# A nanobody against the helical face of a STAS/SEC14 domain

A tyrosine, with its broad ring and polar tip, marked this site on the STAS/SEC14 domain-containing protein from Erythrobacter. It lay on a helical face that mixed exposed hydrophobic side chains with charged and polar ones. The binder was a nanobody of 126 residues.

Target sequence: MNSLTTRHKVSRNVETGEVYFAISGFWKLEEMQAFLRELNEAAAPIVAQRTPIRVSGEMEGFVPQDRQTGEVIRDHLMMSRKYGLQRVAIVTAPVLVKLQYRRLSQGIEVEFFDSRNEAIAWLRRP

Starting nanobody: QVQLQESGGGLVQAGGSLTLSCAVSGLTFSINAMGWFRQAPGKEREFVAAISSSGGSTYYTDSVKGRFTISRDNAKNTVFLQMNSLKPEDTAVYYCAAGFLFLPGPRPRSVPPAYWGQGTQVTVSS

Backbone model:
């Protein structure tokens, strides 16, 4: 698979307050903006409940993004805090992606996992 | 640093027109929905108009439909409210607002804005 090809999925579980995504590739700025808008739409029912939002993201095949795209990701994370983002679990991120994401997510509770099951268990802790 | 700065308010005769502007800084404008709210003396702040982050959807409260138009210029990080056929009951402080989503609709299902401007006074004389 070409790791530079952009791919994504988004879903949610309103009862548990969880949003899920999977992303891969290297993204143009406008593509990332469109994806983040999809995340906003997926979170909308949870935001309307005024309950914490917990996010799990799979990043297999994702690569470090350029500076402008990174800044948009950081802005989105900071705004998400105002809407109730509680914690983020990232699954199967390559090492350089972990380094970038941790820098962009300072001030937010973020952890990295090799398995989806571990990530979901961690998201659901009190 | 998130700043929403309204301008264009003032005194206008009934039947007249006015354009409000809101300049936005300190956030990624293109991933945010924008809107206008107003607060008449002694009343709660009420929704007036919203425009989606993509610009593809607009929403209006019933009392302004056909008279007010919301628009956005992503290159200038500015949202506008064109107000035509103004009535004395449109007199209010108008607030610019921003967030990933605000879903205008019946409470409690609405999603509130995350950021607010300082407001600009619009006074419509009979």
């Amino acid at each position: 698979m070409n790791s530079l090809t952009t791919r994504h999925k988004v879903s949610r579980n309103v009862e548990t307050g969880e949003v899920y995504f999977a992303i891969s590739g290297f993204w143009k700025l406008e593509e990332m903006q469109a994806f983040l808008r999809e995340l906003n739409e997926a979170a909308a029912p949870i935001v309307a409940q005024r309950t914490p939002i917990r996010v799990s993201g799979e990043m297999e095949g994702f690569v470090p993004q350029d500076r402008q795209t990174g800044e948009v990701i950081r802005d989105h994370l900071m705004m998400s805090r105002k809407y109730g983002l509680q914690r983020v679990a990232i699954v199967t991120a390559p090492v350089l992606v972990k380094l970038q994401y941790r820098r962009l997510s300072q001030g937010i509770e973020v952890e990295f996992f090799d398995s989806r099951n571990e990530a979901i268990a961690w998201l659901r802790r009190p | 640093q998130v700043q929403l700065q309204e301008s264009g308010g003032g005194l206008v005769q009934a039947g007249g027109s006015l354009t409000l502007s809101c300049a936005v800084s300190g956030l990624t404008f293109s991933i945010n929905a924008m809107g206008w709210f107003r607060q008449a003396p002694g009343k709660e702040r009420e929704f007036v108009a919203a425009i989606s982050s993509s610009g593809g959807s607009t929403y209006y409260t019933d009392s302004v439909k056909g008279r007010f138009t919301i628009s956005r210029d992503n290159a200038k990080n500015t949202v506008f409210l064109q107000m035509n056929s103004l009535k004395p009951e449109d007199t209010a402080v108008y607030y610019c607002a921003a967030g990933f989503l605000f879903l205008p609709g019946p409470r409690p299902r609405s999603v509130p804005p995350a950021y607010w401007g300082q407001g600009t006074q619009v006074t419509v004389s009979s």

All structures and outcomes here came from computation, and none was measured. Numbering ran sequentially along each chain, without an antibody numbering scheme. Each variant was built on the best design so far, called the template, and compared with it.

In the starting model, the nanobody's CDR3 loop gathered around that tyrosine, target Tyr83, while CDR1 lay against target Gln33, Arg37, Val72, Asp75 and His76.

## CDR3 and CDR1 around target Met79

F100D replaced a CDR3 phenylalanine that sat among target Asn40, His76, Met79, Ser80 and Tyr83, with a backbone hydrogen bond to Tyr83. The predicted binding outlook was strongly negative. The variant could not be placed on the target with confidence. Aspartate probably failed to cover this partly hydrophobic surface, and its charge would have been costly to bury. The starting design remained the template.

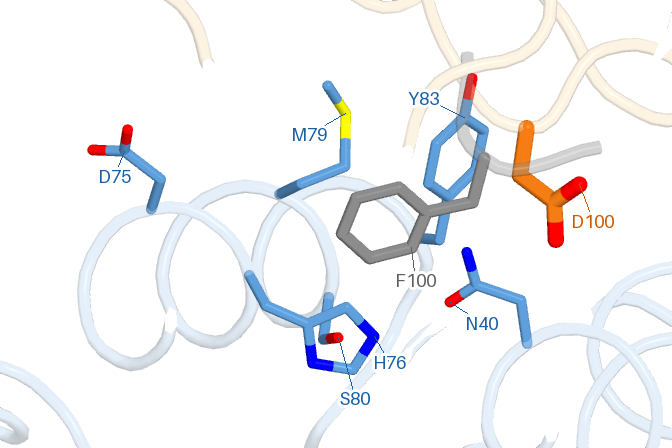
F100D by target Asn40, His76, Met79 and Tyr83, with the old side chain gray, the new one orange and target residues blue. Each close-up shows one of several predicted models, with close polar atoms joined by dashes; a bond that most other predictions lack is treated as absent in the text.

N32M changed a CDR1 asparagine that only grazed target Met79. The mutation boosted predicted affinity for the target. The new methionine rested against Met79, and binder Leu27 picked up contact with target Asp75. A longer, flexible, nonpolar side chain likely suited the exposed target methionine better than a short amide had. N32M entered the template.

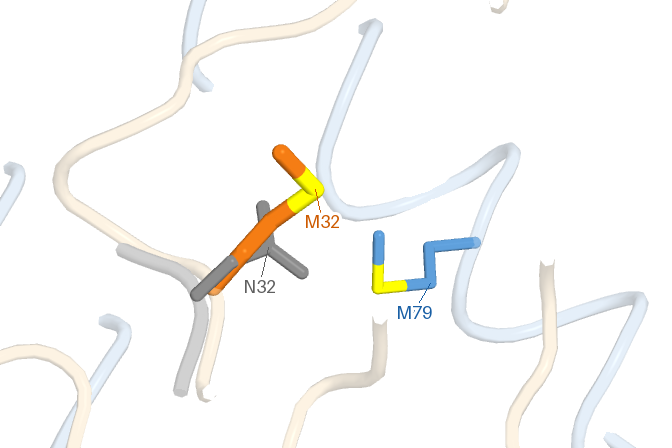
N32M beside target Met79.

R109P altered a CDR3 arginine that had no lasting contact with the target. With this edit, the binder was predicted to bind more loosely. Proline made no contact either, but binder Val111 lost target Ala48 and binder Leu27 lost target Asp75. The effect appeared indirect, perhaps because proline restricted the shape of the loop. Arg109 stayed.

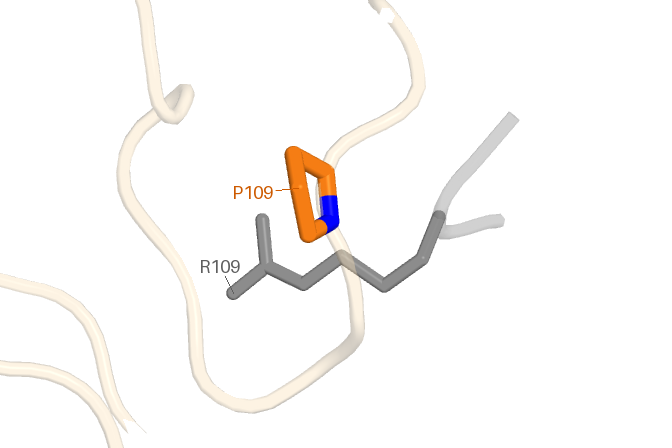
R109P, with the old binder laid onto the new pose and no target residue near enough to draw.

F100L returned to the CDR3 phenylalanine, which now touched target Asn40, His76, Met79 and Ser80. For predicted binding, the edit was highly beneficial. Leucine contacted His76, Met79, Ser80 and Tyr83, and backbone hydrogen bonds formed with Asn40 and Tyr83. Elsewhere, binder Val2 reached target Met79, binder Leu27 traded target Asp75 for Gln33 and Gln68, and binder Thr28 let go of target Val72 and Asp75. In this template, a smaller hydrophobic side chain may have let the loops settle more favorably. F100L was carried forward with N32M.

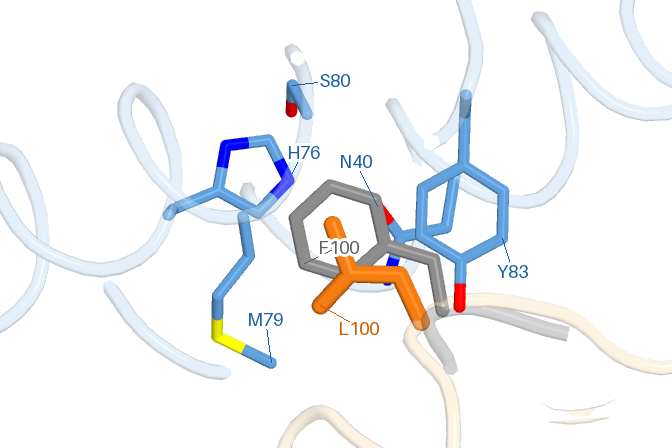
F100L among target Asn40, His76, Met79, Ser80 and Tyr83.

## The CDR1 flank and the Tyr83 patch

L27P replaced a CDR1 leucine that leaned on target Gln68 and Val72 and made a backbone hydrogen bond with target Gln33. In the prediction, it impaired binding. Proline preserved the hydrogen bond and the Val72 contact but no longer reached Gln68. Its shorter reach or stiffer backbone could have explained the loss, and Leu27 was retained.

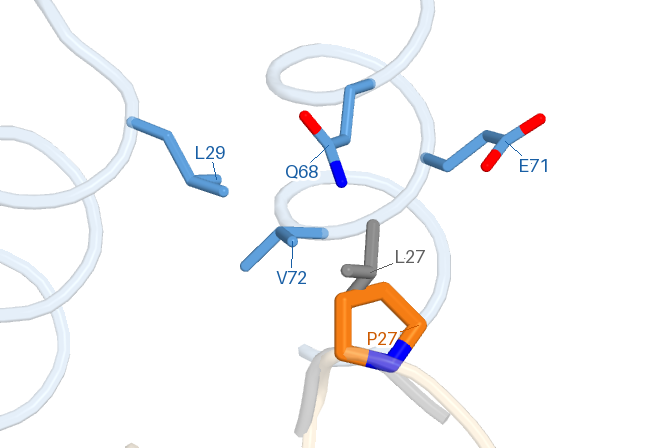
L27P near target Leu29, Gln68, Glu71 and Val72.

A114Q lengthened a CDR3 alanine lying against target Tyr83. Against the template, predicted binding was about equivalent. Glutamine kept that contact and formed hydrogen bonds with Tyr83 and the backbone of target Met79. Binder Val111 also met Tyr83, but binder Val2 lost Met79 and binder Tyr115 lost target Lys82. The gains and losses may have cancelled, especially as exposed hydrogen bonds often just replace bonds to water. The edit was not kept.

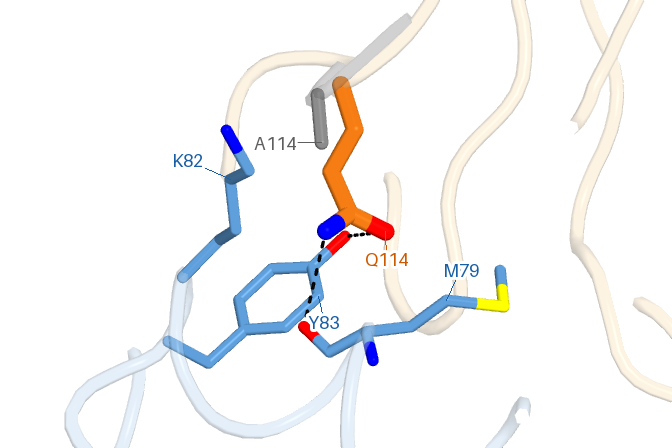
A114Q beside target Met79, Lys82 and Tyr83.

L100Y replaced the CDR3 leucine that contacted target His76, Met79, Ser80 and Tyr83 and had backbone hydrogen bonds to Asn40 and Tyr83. The modelled outlook for binding was sharply negative. Tyrosine touched Asn40, Val47, Met79, Ser80 and Tyr83, but the His76 contact and those hydrogen bonds were gone. Binder Val2 and Thr28 also lost Met79, and new CDR3 contacts with target Lys82 and Tyr83 did not compensate. Since phenylalanine had been accommodated in the starting design, the added hydroxyl was a plausible culprit, being both bulky and hard to bury. Leu100 stayed.

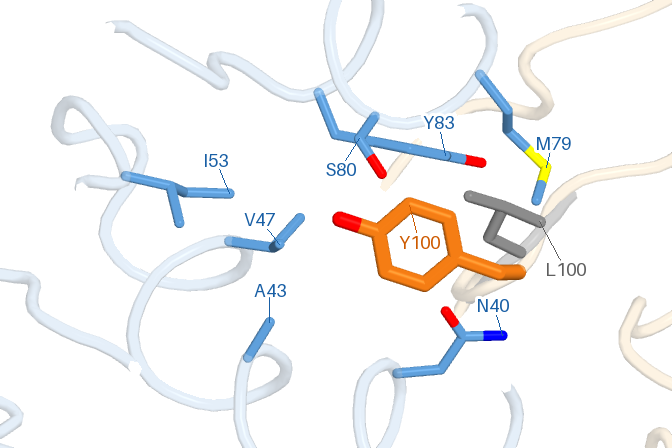
L100Y among target Asn40, Val47, Met79, Ser80 and Tyr83.

V111L enlarged a CDR3 valine that rested on target Val47 and Ala48. The mutation compromised computed affinity. Leucine kept Val47 but exchanged Ala48 for target Arg50 and Tyr83. Binder Leu103 and Ala114 gained contacts, while binder Val2 lost target Met79 and binder Tyr115 lost target Lys82. The longer side chain may have nudged CDR3 away from a better fit, and the valine was retained.

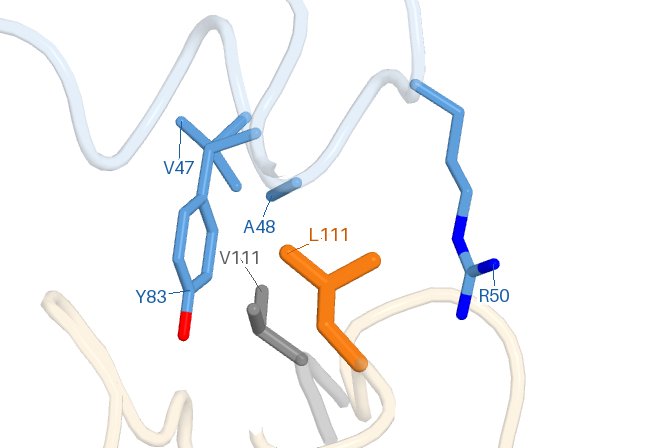
V111L against target Val47, Ala48, Arg50 and Tyr83.

I31L swapped a CDR1 isoleucine for its isomer. The original nestled among target Gln33, Leu36, Arg37 and His76, with a backbone hydrogen bond to Asn40. Once it was replaced, the binder was expected to bind much more loosely. Leucine held on to Gln33, Leu36 and His76 but lost Arg37 and the hydrogen bond. Binder Ser53 also lost Arg37, and binder Val2 lost target Met79. With size and hydrophobicity nearly unchanged, the result pointed to shape: isoleucine's branch next to the backbone probably fitted this niche. Ile31 stayed.

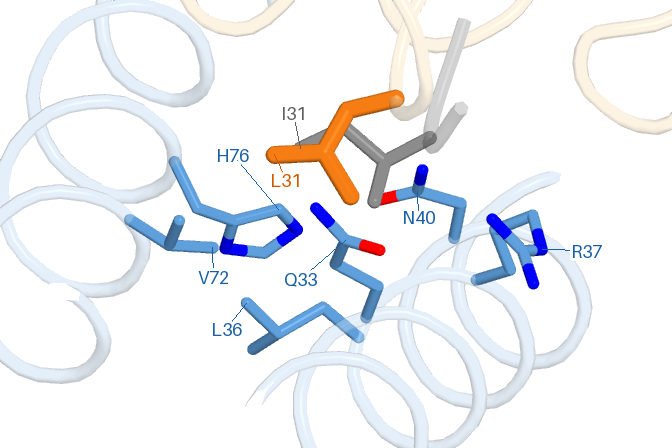
I31L among target Gln33, Leu36, Arg37, Asn40 and His76.

## Along the helix bearing His76 and Met79

T28M changed a CDR1 threonine that touched target Asp75 and Met79. For binding to the target, it was predicted to be beneficial. Methionine kept both contacts and extended to Val72 and His76, likely because its long nonpolar chain could lie along the helix. In CDR3, Leu100, Leu103 and Val111 gained contact with target Asn40, Ala44 and Tyr83, respectively. These gains apparently outweighed the contacts lost by binder Val2, Ser30 and Ser53. T28M joined N32M and F100L in the template.

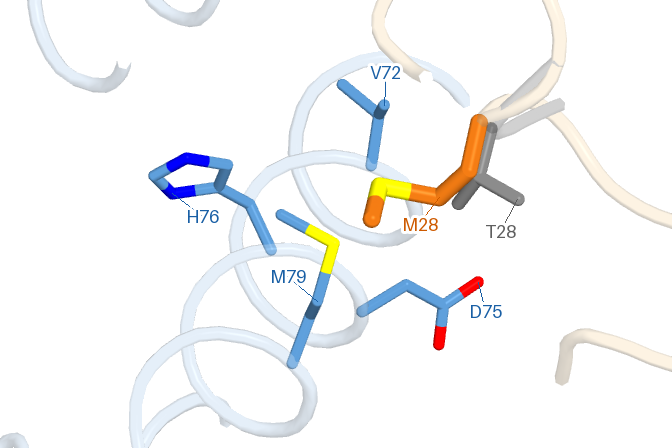
T28M along target Val72, Asp75, His76 and Met79.

L100F restored the original CDR3 phenylalanine in place of a leucine that now contacted target Asn40, Val47 and Tyr83, with a backbone hydrogen bond to Tyr83. By the prediction, it made little difference to binding. Phenylalanine preserved all of these and added target Ala44 and Met79. Leucine's earlier advantage therefore seemed to depend on its surroundings: with binder Met28 present, either hydrophobic residue served. The template kept leucine.

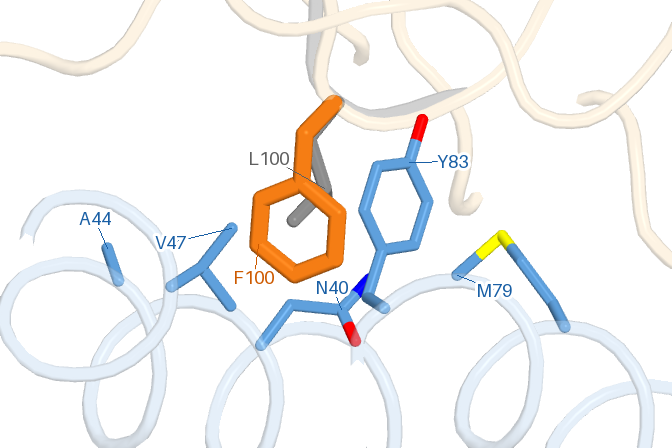
L100F among target Asn40, Ala44, Val47, Met79 and Tyr83.

## The rim from Arg37 to Arg50

L103R put a positive charge in place of a CDR3 leucine that lay over target Ala44 and Ala48. Compared with the template, predicted binding was much the same. Arginine only brushed Ala44, while binder Leu101 came into contact with it. The neighbor may have compensated, or the leucine may have contributed little. The edit was not adopted.

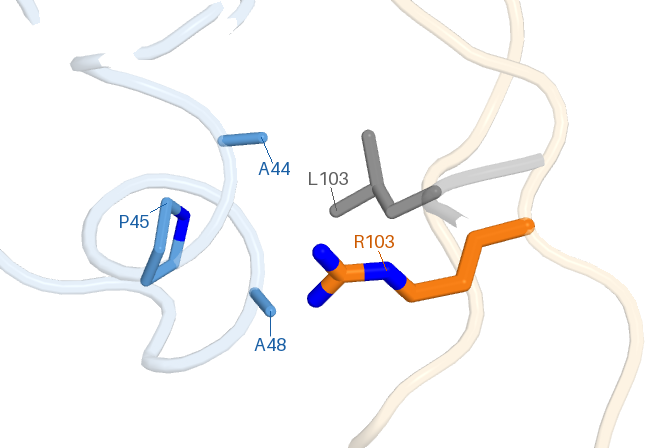
L103R near target Ala44, Pro45 and Ala48.

L103M offered the same position, over target Ala44 and Ala48, a more flexible hydrophobic side chain. The computed binding outlook was neutral. Methionine formed no persistent contact with the target, which suggested that the leucine's hold on these small alanines was dispensable. The template was unchanged.

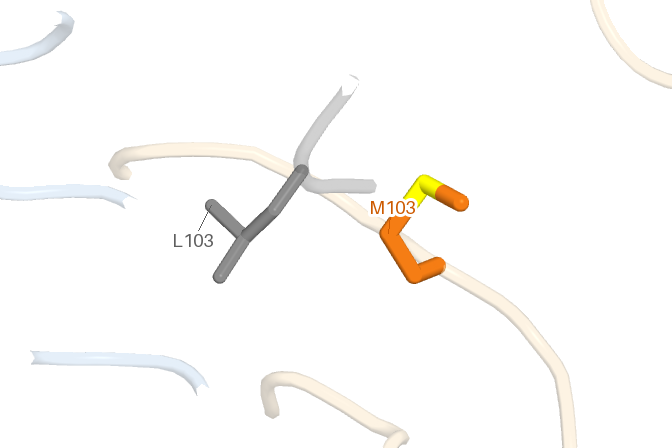
L103M, with the old binder laid onto the new pose and no target residue within drawing range.

S53D changed a CDR2 serine at the very edge of contact with target Arg37. The mutation spared predicted affinity. Aspartate remained just as marginal and formed no salt bridge, so the opposite charges were probably too distant or too exposed to help. Ser53 stayed.

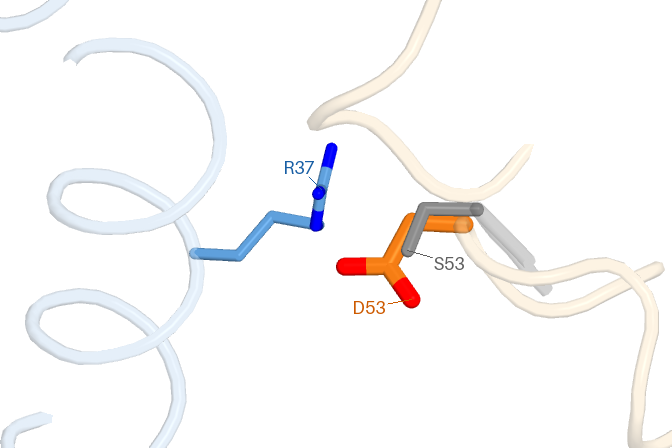
S53D near target Arg37.

L103H placed a polar ring where the CDR3 leucine met target Ala44 and Ala48. With histidine there, the binder was predicted to bind about as before. The ring found no stable partner on the target. Charged, nonpolar and polar replacements had now behaved alike, consistent with a peripheral position that could face solvent. Leu103 remained.

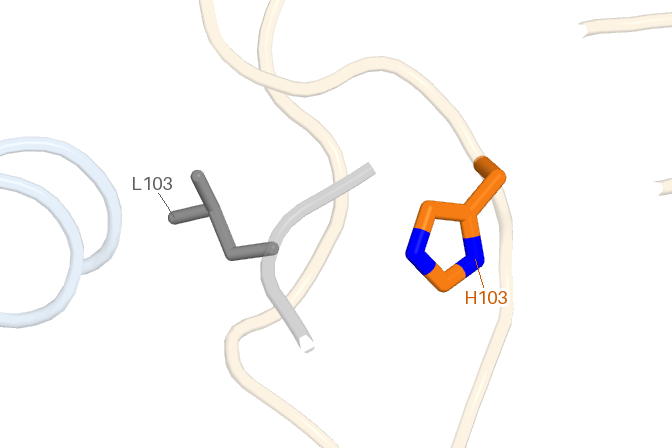
L103H, with the old binder laid onto the new pose and no target residue close enough to show.

S30D changed a CDR1 serine that had a backbone hydrogen bond with target Arg37. For modelled binding, the edit was neutral. Aspartate kept the same bond and added no salt bridge. An interaction made through the backbone was presumably indifferent to this change of side chain. The edit was not carried forward.

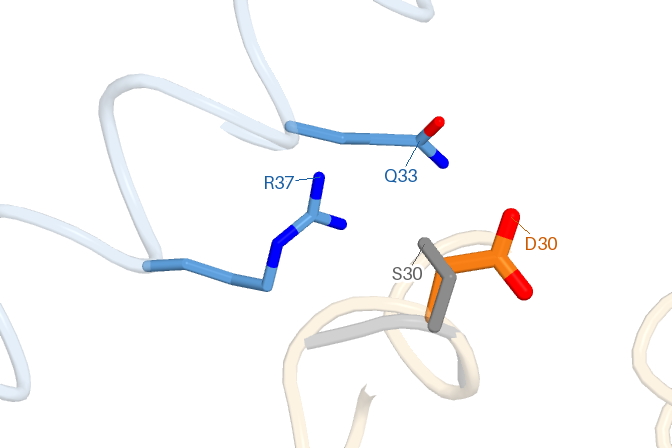
S30D beside target Gln33 and Arg37.

S110D replaced a CDR3 serine that skimmed target Arg50. It was predicted to make no appreciable difference to binding. A backbone hydrogen bond with Arg50 appeared, but the charges did not pair. On this exposed loop, competition from water probably left the bond worth little. Ser110 was retained.

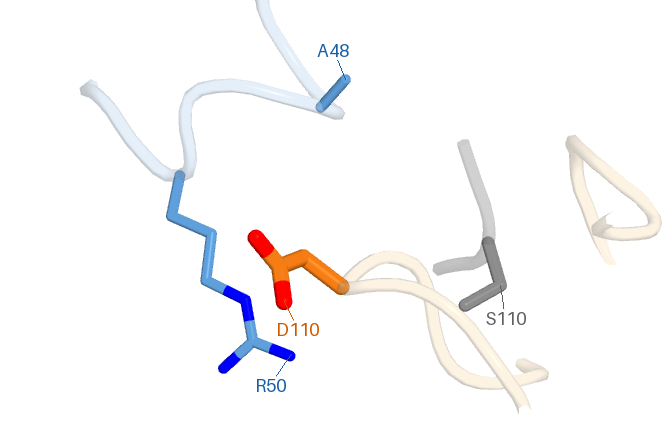
S110D near target Ala48 and Arg50, with the old binder laid onto the new pose.

## CDR1 at target Asp75

M28K replaced the CDR1 methionine that spanned target Val72, Asp75, His76 and Met79. Against the template, predicted binding was weaker. Lysine formed a salt bridge with Asp75 and still touched Met79, but gave up Val72 and His76. Binder Val2, Ser30 and Ile31 gained contacts, whereas in CDR3, Leu100 lost target Asn40, Leu103 lost target Ala44, and Pro112 lost its backbone hydrogen bond with target Tyr83. An exposed charge pair seemed a poor exchange for nonpolar coverage of the helix. Met28 stayed.

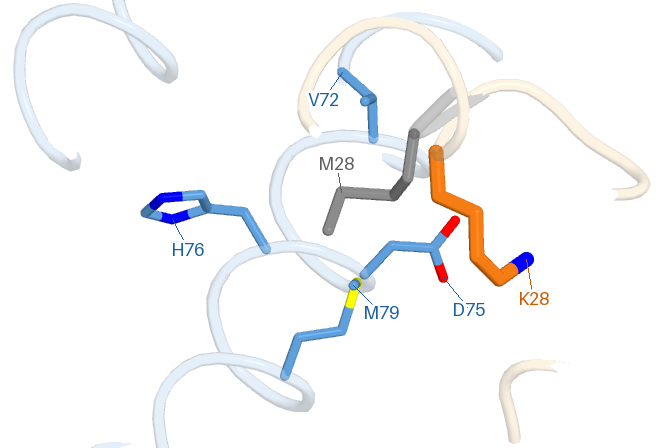
M28K along target Val72, Asp75, His76 and Met79.

## The whole interface

The best design carried T28M/N32M/F100L. It was predicted to bind far better than the starting nanobody, and its interface was modelled with confidence.

Final nanobody: QVQLQESGGGLVQAGGSLTLSCAVSGLMFSIMAMGWFRQAPGKEREFVAAISSSGGSTYYTDSVKGRFTISRDNAKNTVFLQMNSLKPEDTAVYYCAAGLLFLPGPRPRSVPPAYWGQGTQVTVSS

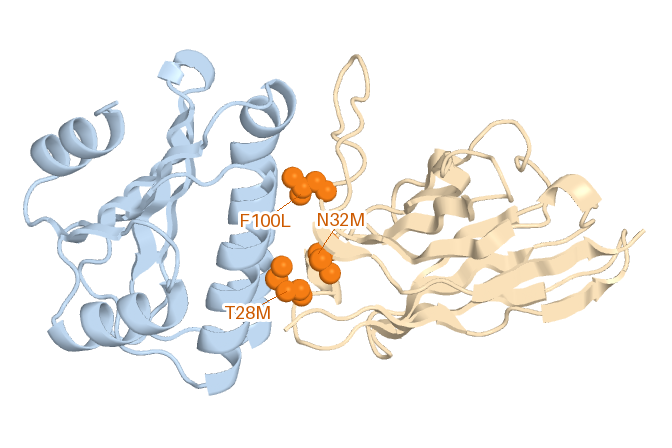
The final complex, with the target pale blue, the binder pale orange and side chains that differ from the start as orange spheres.

The predictions favored well-fitted hydrophobic side chains around target Met79 and Tyr83. In CDR1, they favored methionine at 28 along the helix from target Val72 to Met79, methionine at 32 against Met79, leucine at 27 near target Gln68 and Val72, and especially isoleucine at 31 beside target Gln33, Leu36 and Arg37. In CDR3, position 100 needed a nonpolar side chain, either leucine or, with Met28 present, phenylalanine. A compact valine was preferred at 111, next to target Val47. Binder residues 100, 112 and 114 made backbone hydrogen bonds with Tyr83, and binder Tyr115, never varied, covered target Met79 and Lys82.

Binder position 103 tolerated varied chemistry, and neither glutamine at 114 nor aspartate at 30, 53 or 110 brought a predicted gain. The predictions argued most strongly against aspartate or tyrosine at 100 and leucine at 31, and also against proline at 27 or 109, leucine at 111 and lysine at 28. Overall, they favored close nonpolar fit at the center of this site over added charge around it.